Fitting a helical minibinder to a DUF3558 domain

How can a helix cover a surface that mixes aromatic rings with charges? Rings favor burial, while charged groups need water or a partner. This site, on a Streptomyces DUF3558 domain-containing protein, presented both, largely on strands and their neighboring loops and helices. Every structure and binding outcome here came from computation, and none was measured.

The target sequence: MAHMFRFGKAVRAVVAGVATAGLLAGCSEAEPKAVPKLPSPRVCWGALAGSEVSPLLPQGDKVSIRARPFVLAESTDAVTCNVNVDGNVMFAAHATYWKFEDEVDWSPYDGAHPRPLDVGRKGIIWPGGAGTHFVCEPSTSSSDPGKYIELSINVYKPPDKEETQKALPKLLQEFLTFAERELKCPGASAKK

The starting binder, our first lead: MSEEAYEKALEEIKEIKDKVEEGKMSPEEAIEKVKEVLEELLENPDFKKSKVRKRILREVPFLPFLLAQVAEKDVVLNEIADLYEDLKEMK

Co-folded model of the target and the binder:
């Protein structure tokens, strides 16, 4: 049988060496973009330290942050902070107000195999994100609604997925702490 | 007034779905635009339909999750189509 594996031994090594050297010498690639500067030391309503969000962003030229005022009430029951790099959302922090605890439902996330996270109540972490909730005011019956705050963070294109997994618990805790304070939740819900 | 804003949102979601199907819009762009449509509905003071509102409240944080999971075109299309049909039926 022909020894058909003529796969580029000596000849391809020499050609590859020359081509590689030529490509390296001829490459005028734009300099790698730096991690973009955030507009302030704290981002997303001041909830999150910019130094902890910046490492989760891809390289790019410009960061913009879109966040409507952090207001969670019966008529305004969701708010999002989007951190965009060059016009694309790369980090999002989201909060939702629910009247009853059983309205917080993470089952749609089961496909990502989330793991338990010790932040808030029944916190979870998955690749590129984390979520939890806390009790601002407990419901006492189906006719006596409470105030339950669902929080989530998603990171779209982090430069380092392992470092992102390490950073998410602290970020989610900071978001929870901010939300409890901003909404003036009774301290008892945070300690239980 | 709230019915008009709701009908407009349905039309926009349908249009986004069609553009993705036709290859005229990327799945990433479609997710971002659908999320914007839903966020505008939630902030509209005239929009108060409670069943529809709950469906939207669950969708808004879920769309970033899909995008972060490197969602493929078919996955994104199925989600947008399911959202559109749910909202149309809840009308």
């Amino acid at each position: 049988m022909a020894h058909m594996f003529r796969f580029g031994k000596a000849v391809r090594a020499v050609v590859a060496g020359v081509a590689t050297a030529g490509l390296l010498a001829g490459c005028s690639e734009a300099e790698p973009k730096a991690v973009p500067k955030l507009p302030s030391p704290r981002v997303c309503w001041g909830a999150l330290a910019g130094s902890e969000v910046s490492p989760l962003l891809p390289q790019g030229d410009k960061v913009s942050i879109r966040a409507r005022p952090f207001v969670l009430a019966e008529s305004t029951d969701a708010v999002t902070c989007n951190v965009n790099v060059d016009g694309n959302v790369m980090f999002a922090a989201h909060a939702t107000y629910w009247k009853f605890e059983d309205e917080v439902d993470w089952s749609p996330y089961d496909g990502a195999h989330p793991r338990p996270l010790d932040v808030g109540r029944k916190g979870i972490i998955w690749p590129g994100g984390a979520g939890t909730h806390f009790v601002c005011e407990p419901s006492t019956s189906s006719s006596d609604p409470g105030k339950y705050i669902e929080l989530s963070i998603n990171v779209y294109k982090p430069p380092d997925k392992e470092e992102t997994q390490k950073a998410l618990p602290k970020l989610l805790q900071e978001f929870l702490t901010f939300a409890e304070r901003e909404l003036k939740c009774p301290g008892a819900s945070a300690k239980k | 007034m709230s019915e008009e804003a709701y009908e407009k949102a349905l039309e926009e979601i349908k249009e986004i779905k069609d553009k993705v199907e036709e290859g005229k819009m990327s799945p990433e762009e479609a997710i971002e635009k659908v999320k914007e449509v839903l966020e505008e509905l939630l902030e509209n003071p005239d929009f108060k339909k409670s069943k529809v509102r709950k469906r939207i409240l669950r969708e808004v944080p879920f769309l970033p999750f899909l995008l972060a999971q490197v969602a493929e075109k078919d996955v994104v299309l199925n989600e947008i189509a399911d959202l559109y049909e749910d909202l149309k039926e809840m009308k």

The binder met the site with its second helix, including Glu32 to Glu43, and its third, including Arg53 to Gln69. Throughout, edited residues are the binder's, and the residues they touch are the target's.

We begin with Glu32Met and Pro61Phe. Glu32 hydrogen-bonded to the Val89 backbone, while Pro61 rested on His94 and made a backbone hydrogen bond to Tyr109. This mutant was predicted to reduce affinity sharply, and no reliable pose emerged. A phenyl ring may have been too bulky for the proline's place.

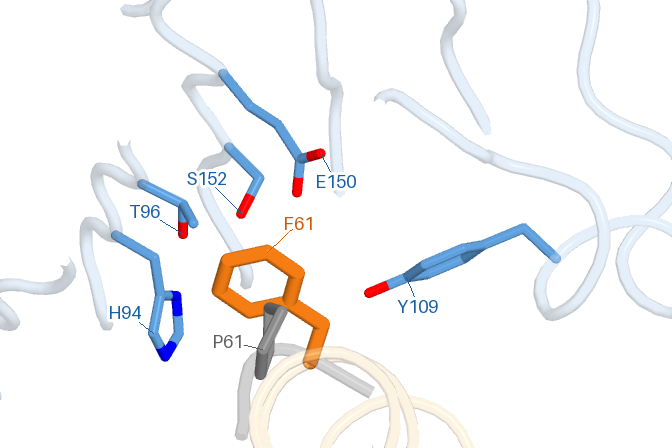
Pro61Phe near target His94 and Tyr109, with the old side chain gray, the new one orange and target residues blue. Here and below, any dashes link polar atoms that lie close in one sampled model; the text follows the consensus of the predictions, so the two can differ.

Phe62His came with Leu67Val. Phe62 lay against Pro108 and Tyr109, and Leu67 against Tyr156. Computationally, the mutant bound far less favorably than the current lead, with no dependable placement. Both edits plausibly gave up hydrophobic contact.

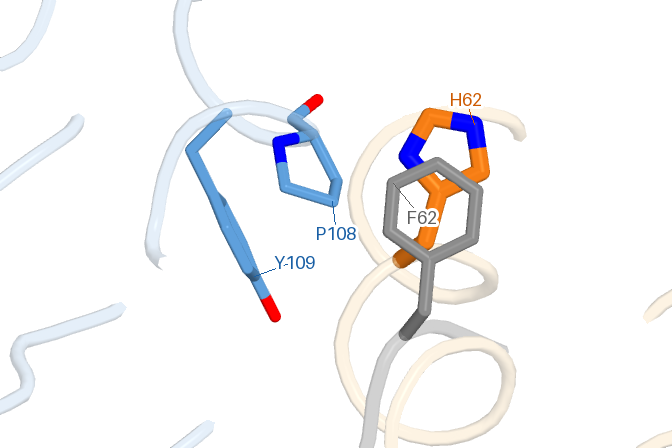
Phe62His beside target Pro108 and Tyr109.

Pro64Met and Phe65Asn replaced a proline touching Asn154 and Tyr156 and a ring nestled among Tyr109, Ala112 and Trp126. The predicted call was much weaker binding, without a convincing pose. A small amide was probably a poor substitute in that aromatic patch.

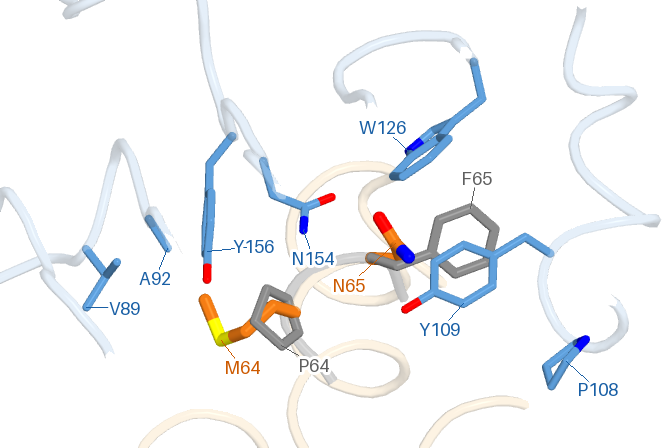
Phe65Asn and Pro64Met near target Tyr109, Trp126, Asn154 and Tyr156.

Glu43Ile removed a salt bridge to the target's Arg68, and Phe65Met replaced that same ring. The pair was expected to weaken binding. The binder sat differently, with Ile43 on Arg66, Thr80 and Asn82, and Met65 on Gly111 and Ala112. Losing the charge pair or the aromatic contacts could explain this.

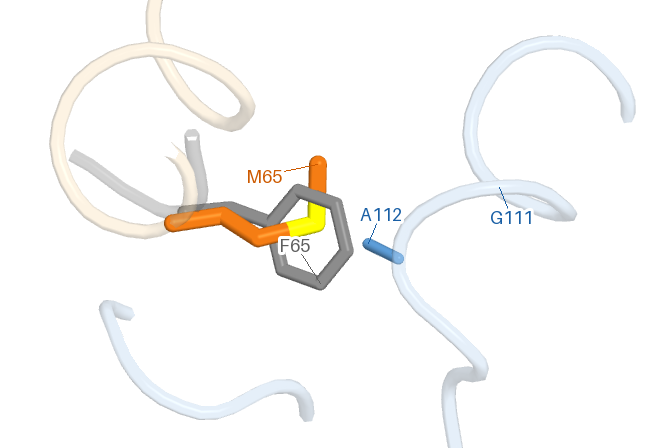
Phe65Met with target Gly111 and Ala112.

Lys35Gln altered a hydrogen-bond partner of Asn82, and Pro61His the proline on His94. The modelled consequence for complex formation was a loss. His61 reached Trp106 and hydrogen-bonded to Glu150, but Gln35 only grazed Asn82, and the binder's Glu32, Arg53 and Pro64 each lost contact. The new bond apparently could not repay those costs.

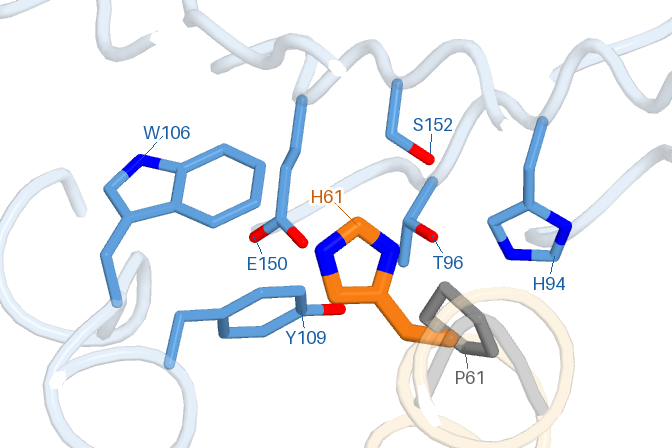
Pro61His among target His94, Trp106, Tyr109 and Glu150.

Next came Leu57Tyr and Ala68Ile. Leu57 touched Asp77, Thr96 and Trp98, while Ala68 skimmed Val155 and Tyr156. In the prediction, this was a strongly affinity-reducing change with no trustworthy pose. Either larger side chain might have crowded the interface.

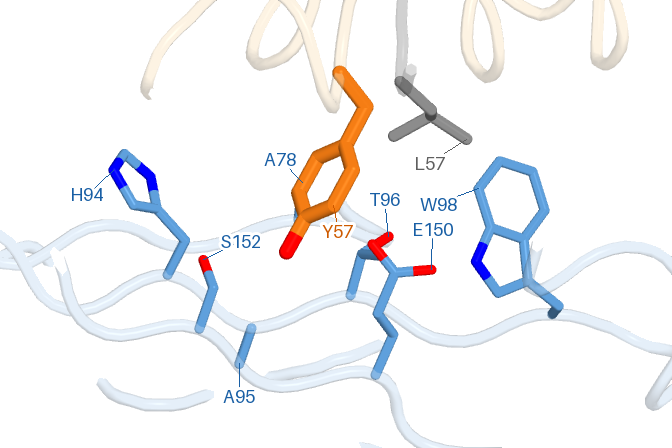
Leu57Tyr near target Thr96 and Trp98.

Pro61Ala with Phe65Asn revisited the residues on His94 and the Trp126 patch. The computed binding compared very unfavorably with the current lead. In a different pose, Ala61 kept His94 and bonded through its backbone to Tyr156, while Asn65 met Gly128 and hydrogen-bonded to Asn154. Both had left Tyr109, suggesting a lost anchor.

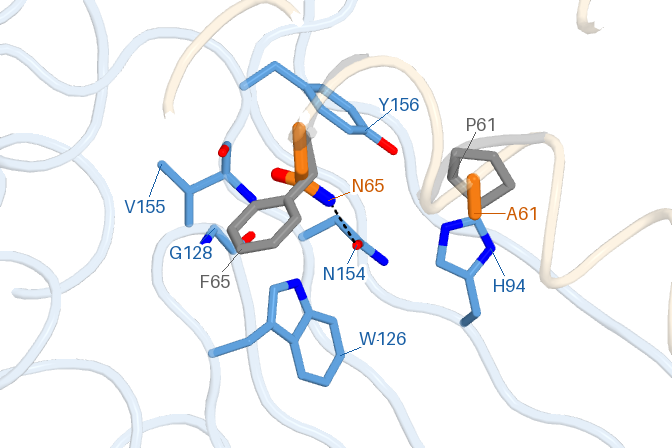
Phe65Asn and Pro61Ala near target His94, Gly128, Asn154 and Tyr156.

Leu42Val shortened a residue at the fringe of Asp77 and Ala78, and Leu57Met changed the leucine on Trp98. The predicted verdict was greatly weakened binding, and the pose was uncertain. The contacts did not explain why such mild edits cost so much.

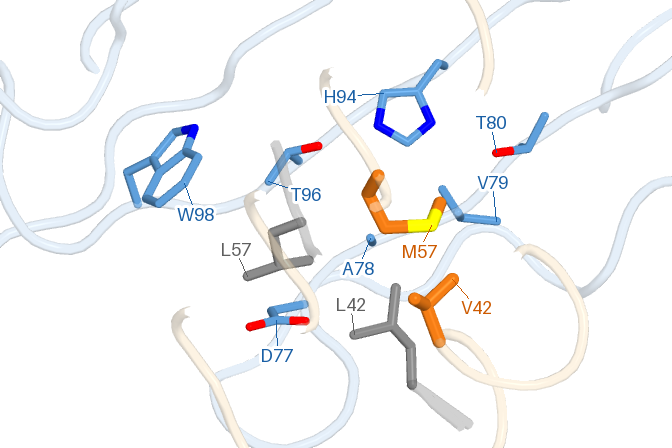
Leu57Met and Leu42Val near target Asp77, Ala78 and Trp98.

Now take Glu39Asp and Gln69Val. Glu39 paired with Arg66 and hydrogen-bonded to Thr80, and Gln69 bonded to the Pro127 backbone. These edits were expected to lower affinity. Asp39 held no lasting contact, Val69 brushed Ala112 and Trp126, and the binder's Lys35 lost Asn82. Aspartate was probably too short, and valine has no side-chain donor.

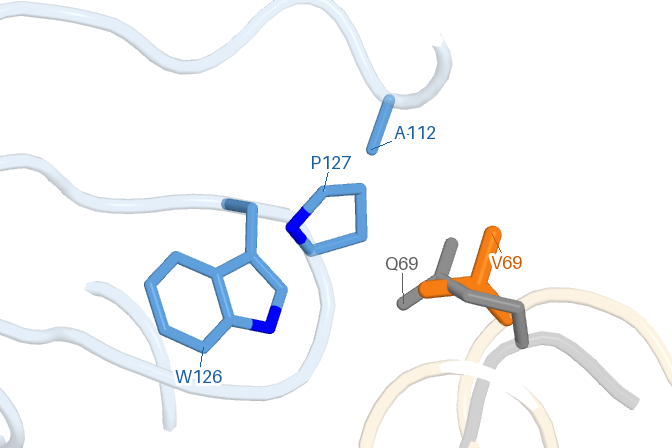
Gln69Val near target Ala112, Trp126 and Pro127.

Phe62Glu and Leu67Phe changed the residues covering Pro108, Tyr109 and Tyr156. For the modelled complex, the result was a heavy loss, with no credible pose. Burying a carboxylate against rings is costly, which may have contributed.

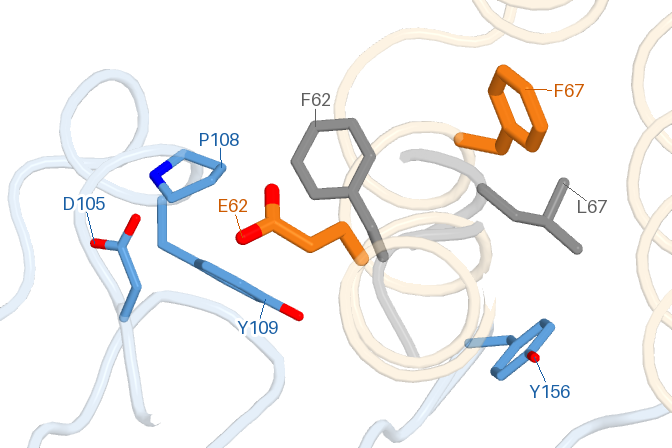
Phe62Glu and Leu67Phe near target Pro108, Tyr109 and Tyr156.

Glu28Pro changed a residue just within reach of Lys157, and Arg53Asn one salt-bridged to Asp77. Predicted affinity fell steeply. The pose shifted, Pro28 had no stable partner, Asn53 merely grazed Ala78, and the binder's Lys35 lost Asn82. The missing charge pair, or proline disturbing the second helix, could have been responsible.

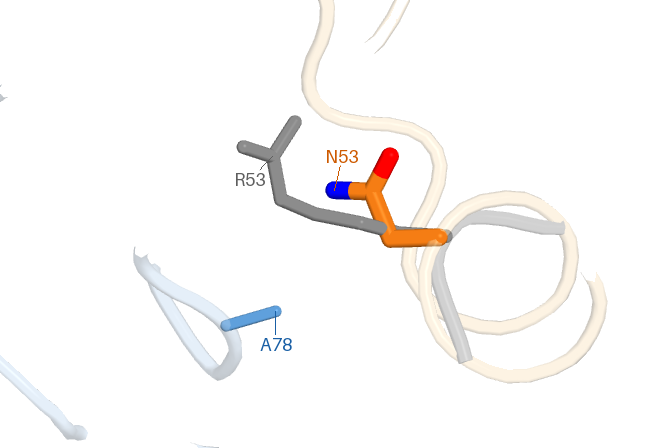
Arg53Asn beside target Ala78.

Glu28Pro, near Lys157, was then paired with Phe62Met, on Pro108 and Tyr109. Computationally, this mutant bound far worse than the current lead and had no clear pose. Methionine lacks a flat ring face, though the proline might equally have been the cause.

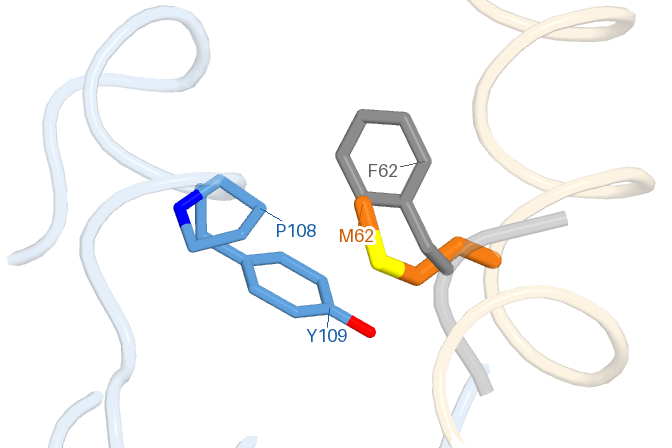
Phe62Met beside target Pro108 and Tyr109.

Leu57Lys came with Pro64Ile, changing the contacts to Asp77, Thr96 and Trp98 and to Asn154 and Tyr156. The predicted call was improved binding, and both edits entered the current lead. Lys57 kept the leucine's partners, adding a salt bridge to Asp77 and a hydrogen bond to the Tyr97 backbone. Ile64 lay on His94 and Asn154. The binder's Arg53 gained a bond to the Ser75 backbone, while its Glu32 lost the one to Val89. Lysine plausibly fitted because its hydrocarbon stem could pack while its tip met the acid, though isoleucine may have shared the credit.

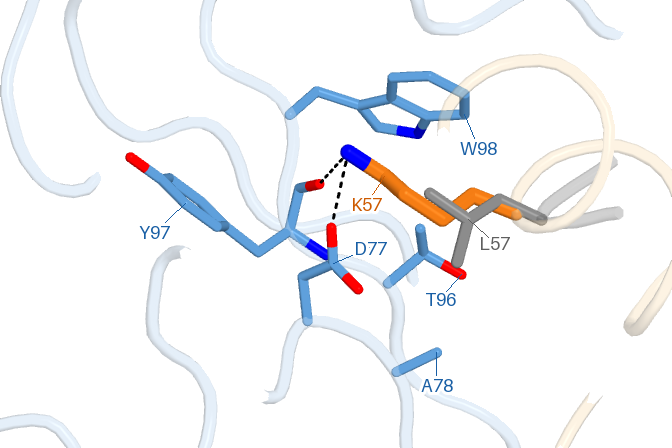
Leu57Lys among target Asp77, Thr96, Tyr97 and Trp98.

On that background came Phe62Leu and Ala68Gln. Phe62 still covered Pro108 and Tyr109, and Ala68 now touched Asn154 and Tyr156. The pair was expected to weaken binding greatly. The binder adopted another pose, with Leu62 on Tyr109 alone and Gln68 skimming Tyr156 and Lys157. Hydrophobicity without the ring may not have sufficed.

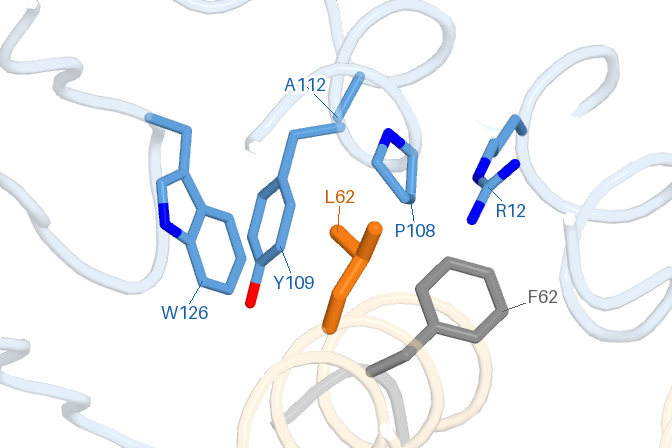
Phe62Leu near target Pro108 and Tyr109.

Lys54Phe and Lys57Asp replaced two lysines that lay on Trp98 and paired with Glu103 and Asp77, respectively. The computed effect on the complex was a large loss, leaving no reliable pose. Removing both positive charges and setting an acid beside Asp77 probably turned attraction into repulsion.

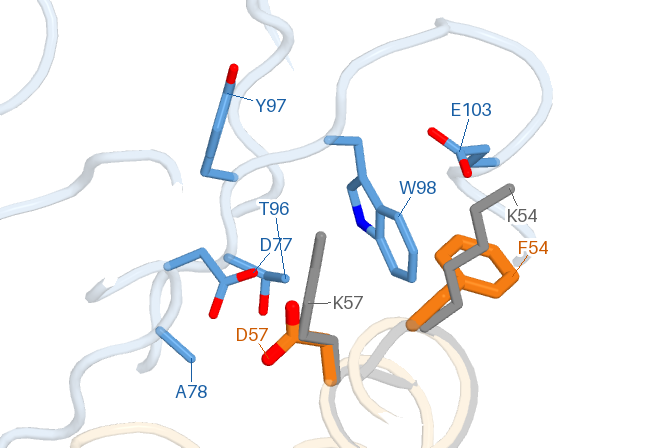
Lys57Asp and Lys54Phe near target Asp77, Trp98 and Glu103.

Glu32Gln changed a residue by then hardly touching Val89, and Val70Phe a loop residue resting on Lys157. This mutant was predicted to enhance affinity and became the current lead, carrying both edits forward. Gln32 contacted Asn88 and Val89 and restored the backbone hydrogen bond, while Phe70 found no consistent partner. The binder's Glu43 gained a salt bridge to Arg66, and its Val60 left His94. A neutral amide may suit this uncharged spot, although Phe70 could have acted indirectly.

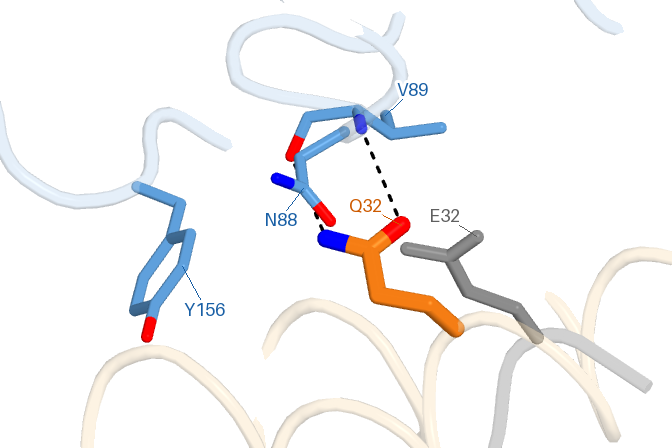
Glu32Gln near target Asn88 and Val89.

Gln32Glu reversed the edit at Asn88 and Val89, and Phe65Ser removed the ring from Tyr109, Ala112 and Trp126. In the model, the mutant bound less favorably than the current lead. Glu32 kept only Asn88, Ser65 kept only Tyr109, and the binder's Gln69 lost Pro127. Either edit could account for the decline.

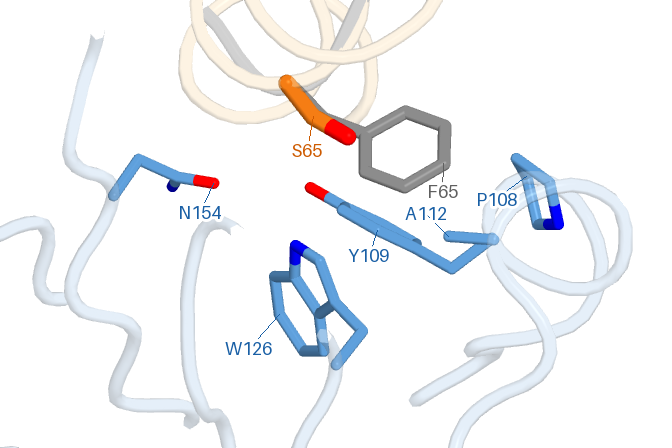
Phe65Ser near target Tyr109, Ala112 and Trp126.

Lys35Tyr changed the partner of Asn82, and Arg58Gln a residue lying on Trp98 and bonded to the Glu103 backbone. Predicted binding was about unchanged, so neither edit was kept. Tyr35 hydrogen-bonded to Asn82 and His94 and touched Val89, while Gln58 retained only Trp98. With neighboring contacts also rearranging, gains and losses may have cancelled.

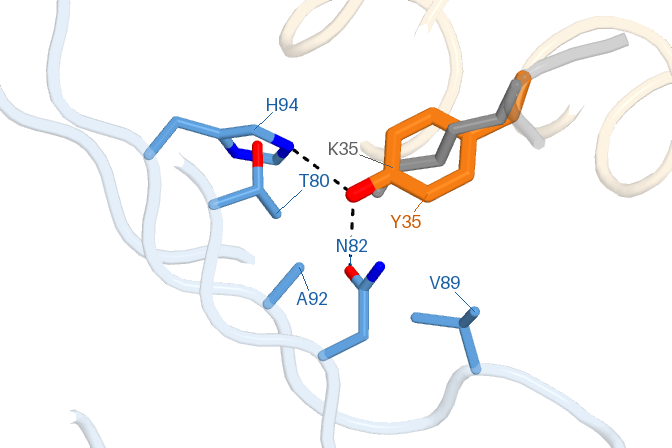
Lys35Tyr among target Asn82, Val89 and His94.

The best design therefore carried Glu32Gln, Leu57Lys, Pro64Ile and Val70Phe. It was predicted to bind far better than the start, with a confidently modelled interface.

Its sequence: MSEEAYEKALEEIKEIKDKVEEGKMSPEEAIQKVKEVLEELLENPDFKKSKVRKRIKREVPFLIFLLAQFAEKDVVLNEIADLYEDLKEMK

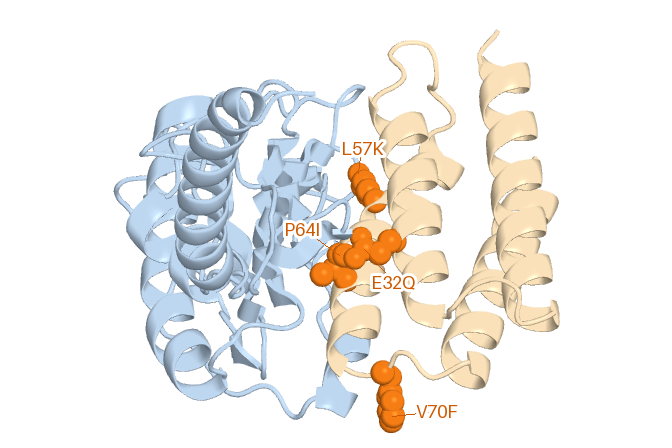
The final complex, with the target pale blue, the binder pale orange and the changed side chains as orange spheres.

So what did this target want? Because edits came in pairs, each preference is an inference. The predictions favored phenylalanines at binder positions 62 and 65, covering the target's Pro108, Tyr109, Ala112 and Trp126, with proline at 61 on His94, isoleucine at 64 on Val89 and Asn154, and leucine at 67 on Tyr156. They favored long, positive side chains at 53, 54 and 57, facing Asp77, Trp98 and Glu103. Around the edges, they favored glutamates at 39 and 43, toward the target's Thr80, Arg66 and Arg68, and glutamines at 32 and 69 to reach its backbone. Positions 35 and 58 showed some tolerance when changed together. The predictions argued against replacing either central phenylalanine or Pro61, shortening the polar side chains at 39 and 53, putting proline at 28, or placing an acid opposite Asp77.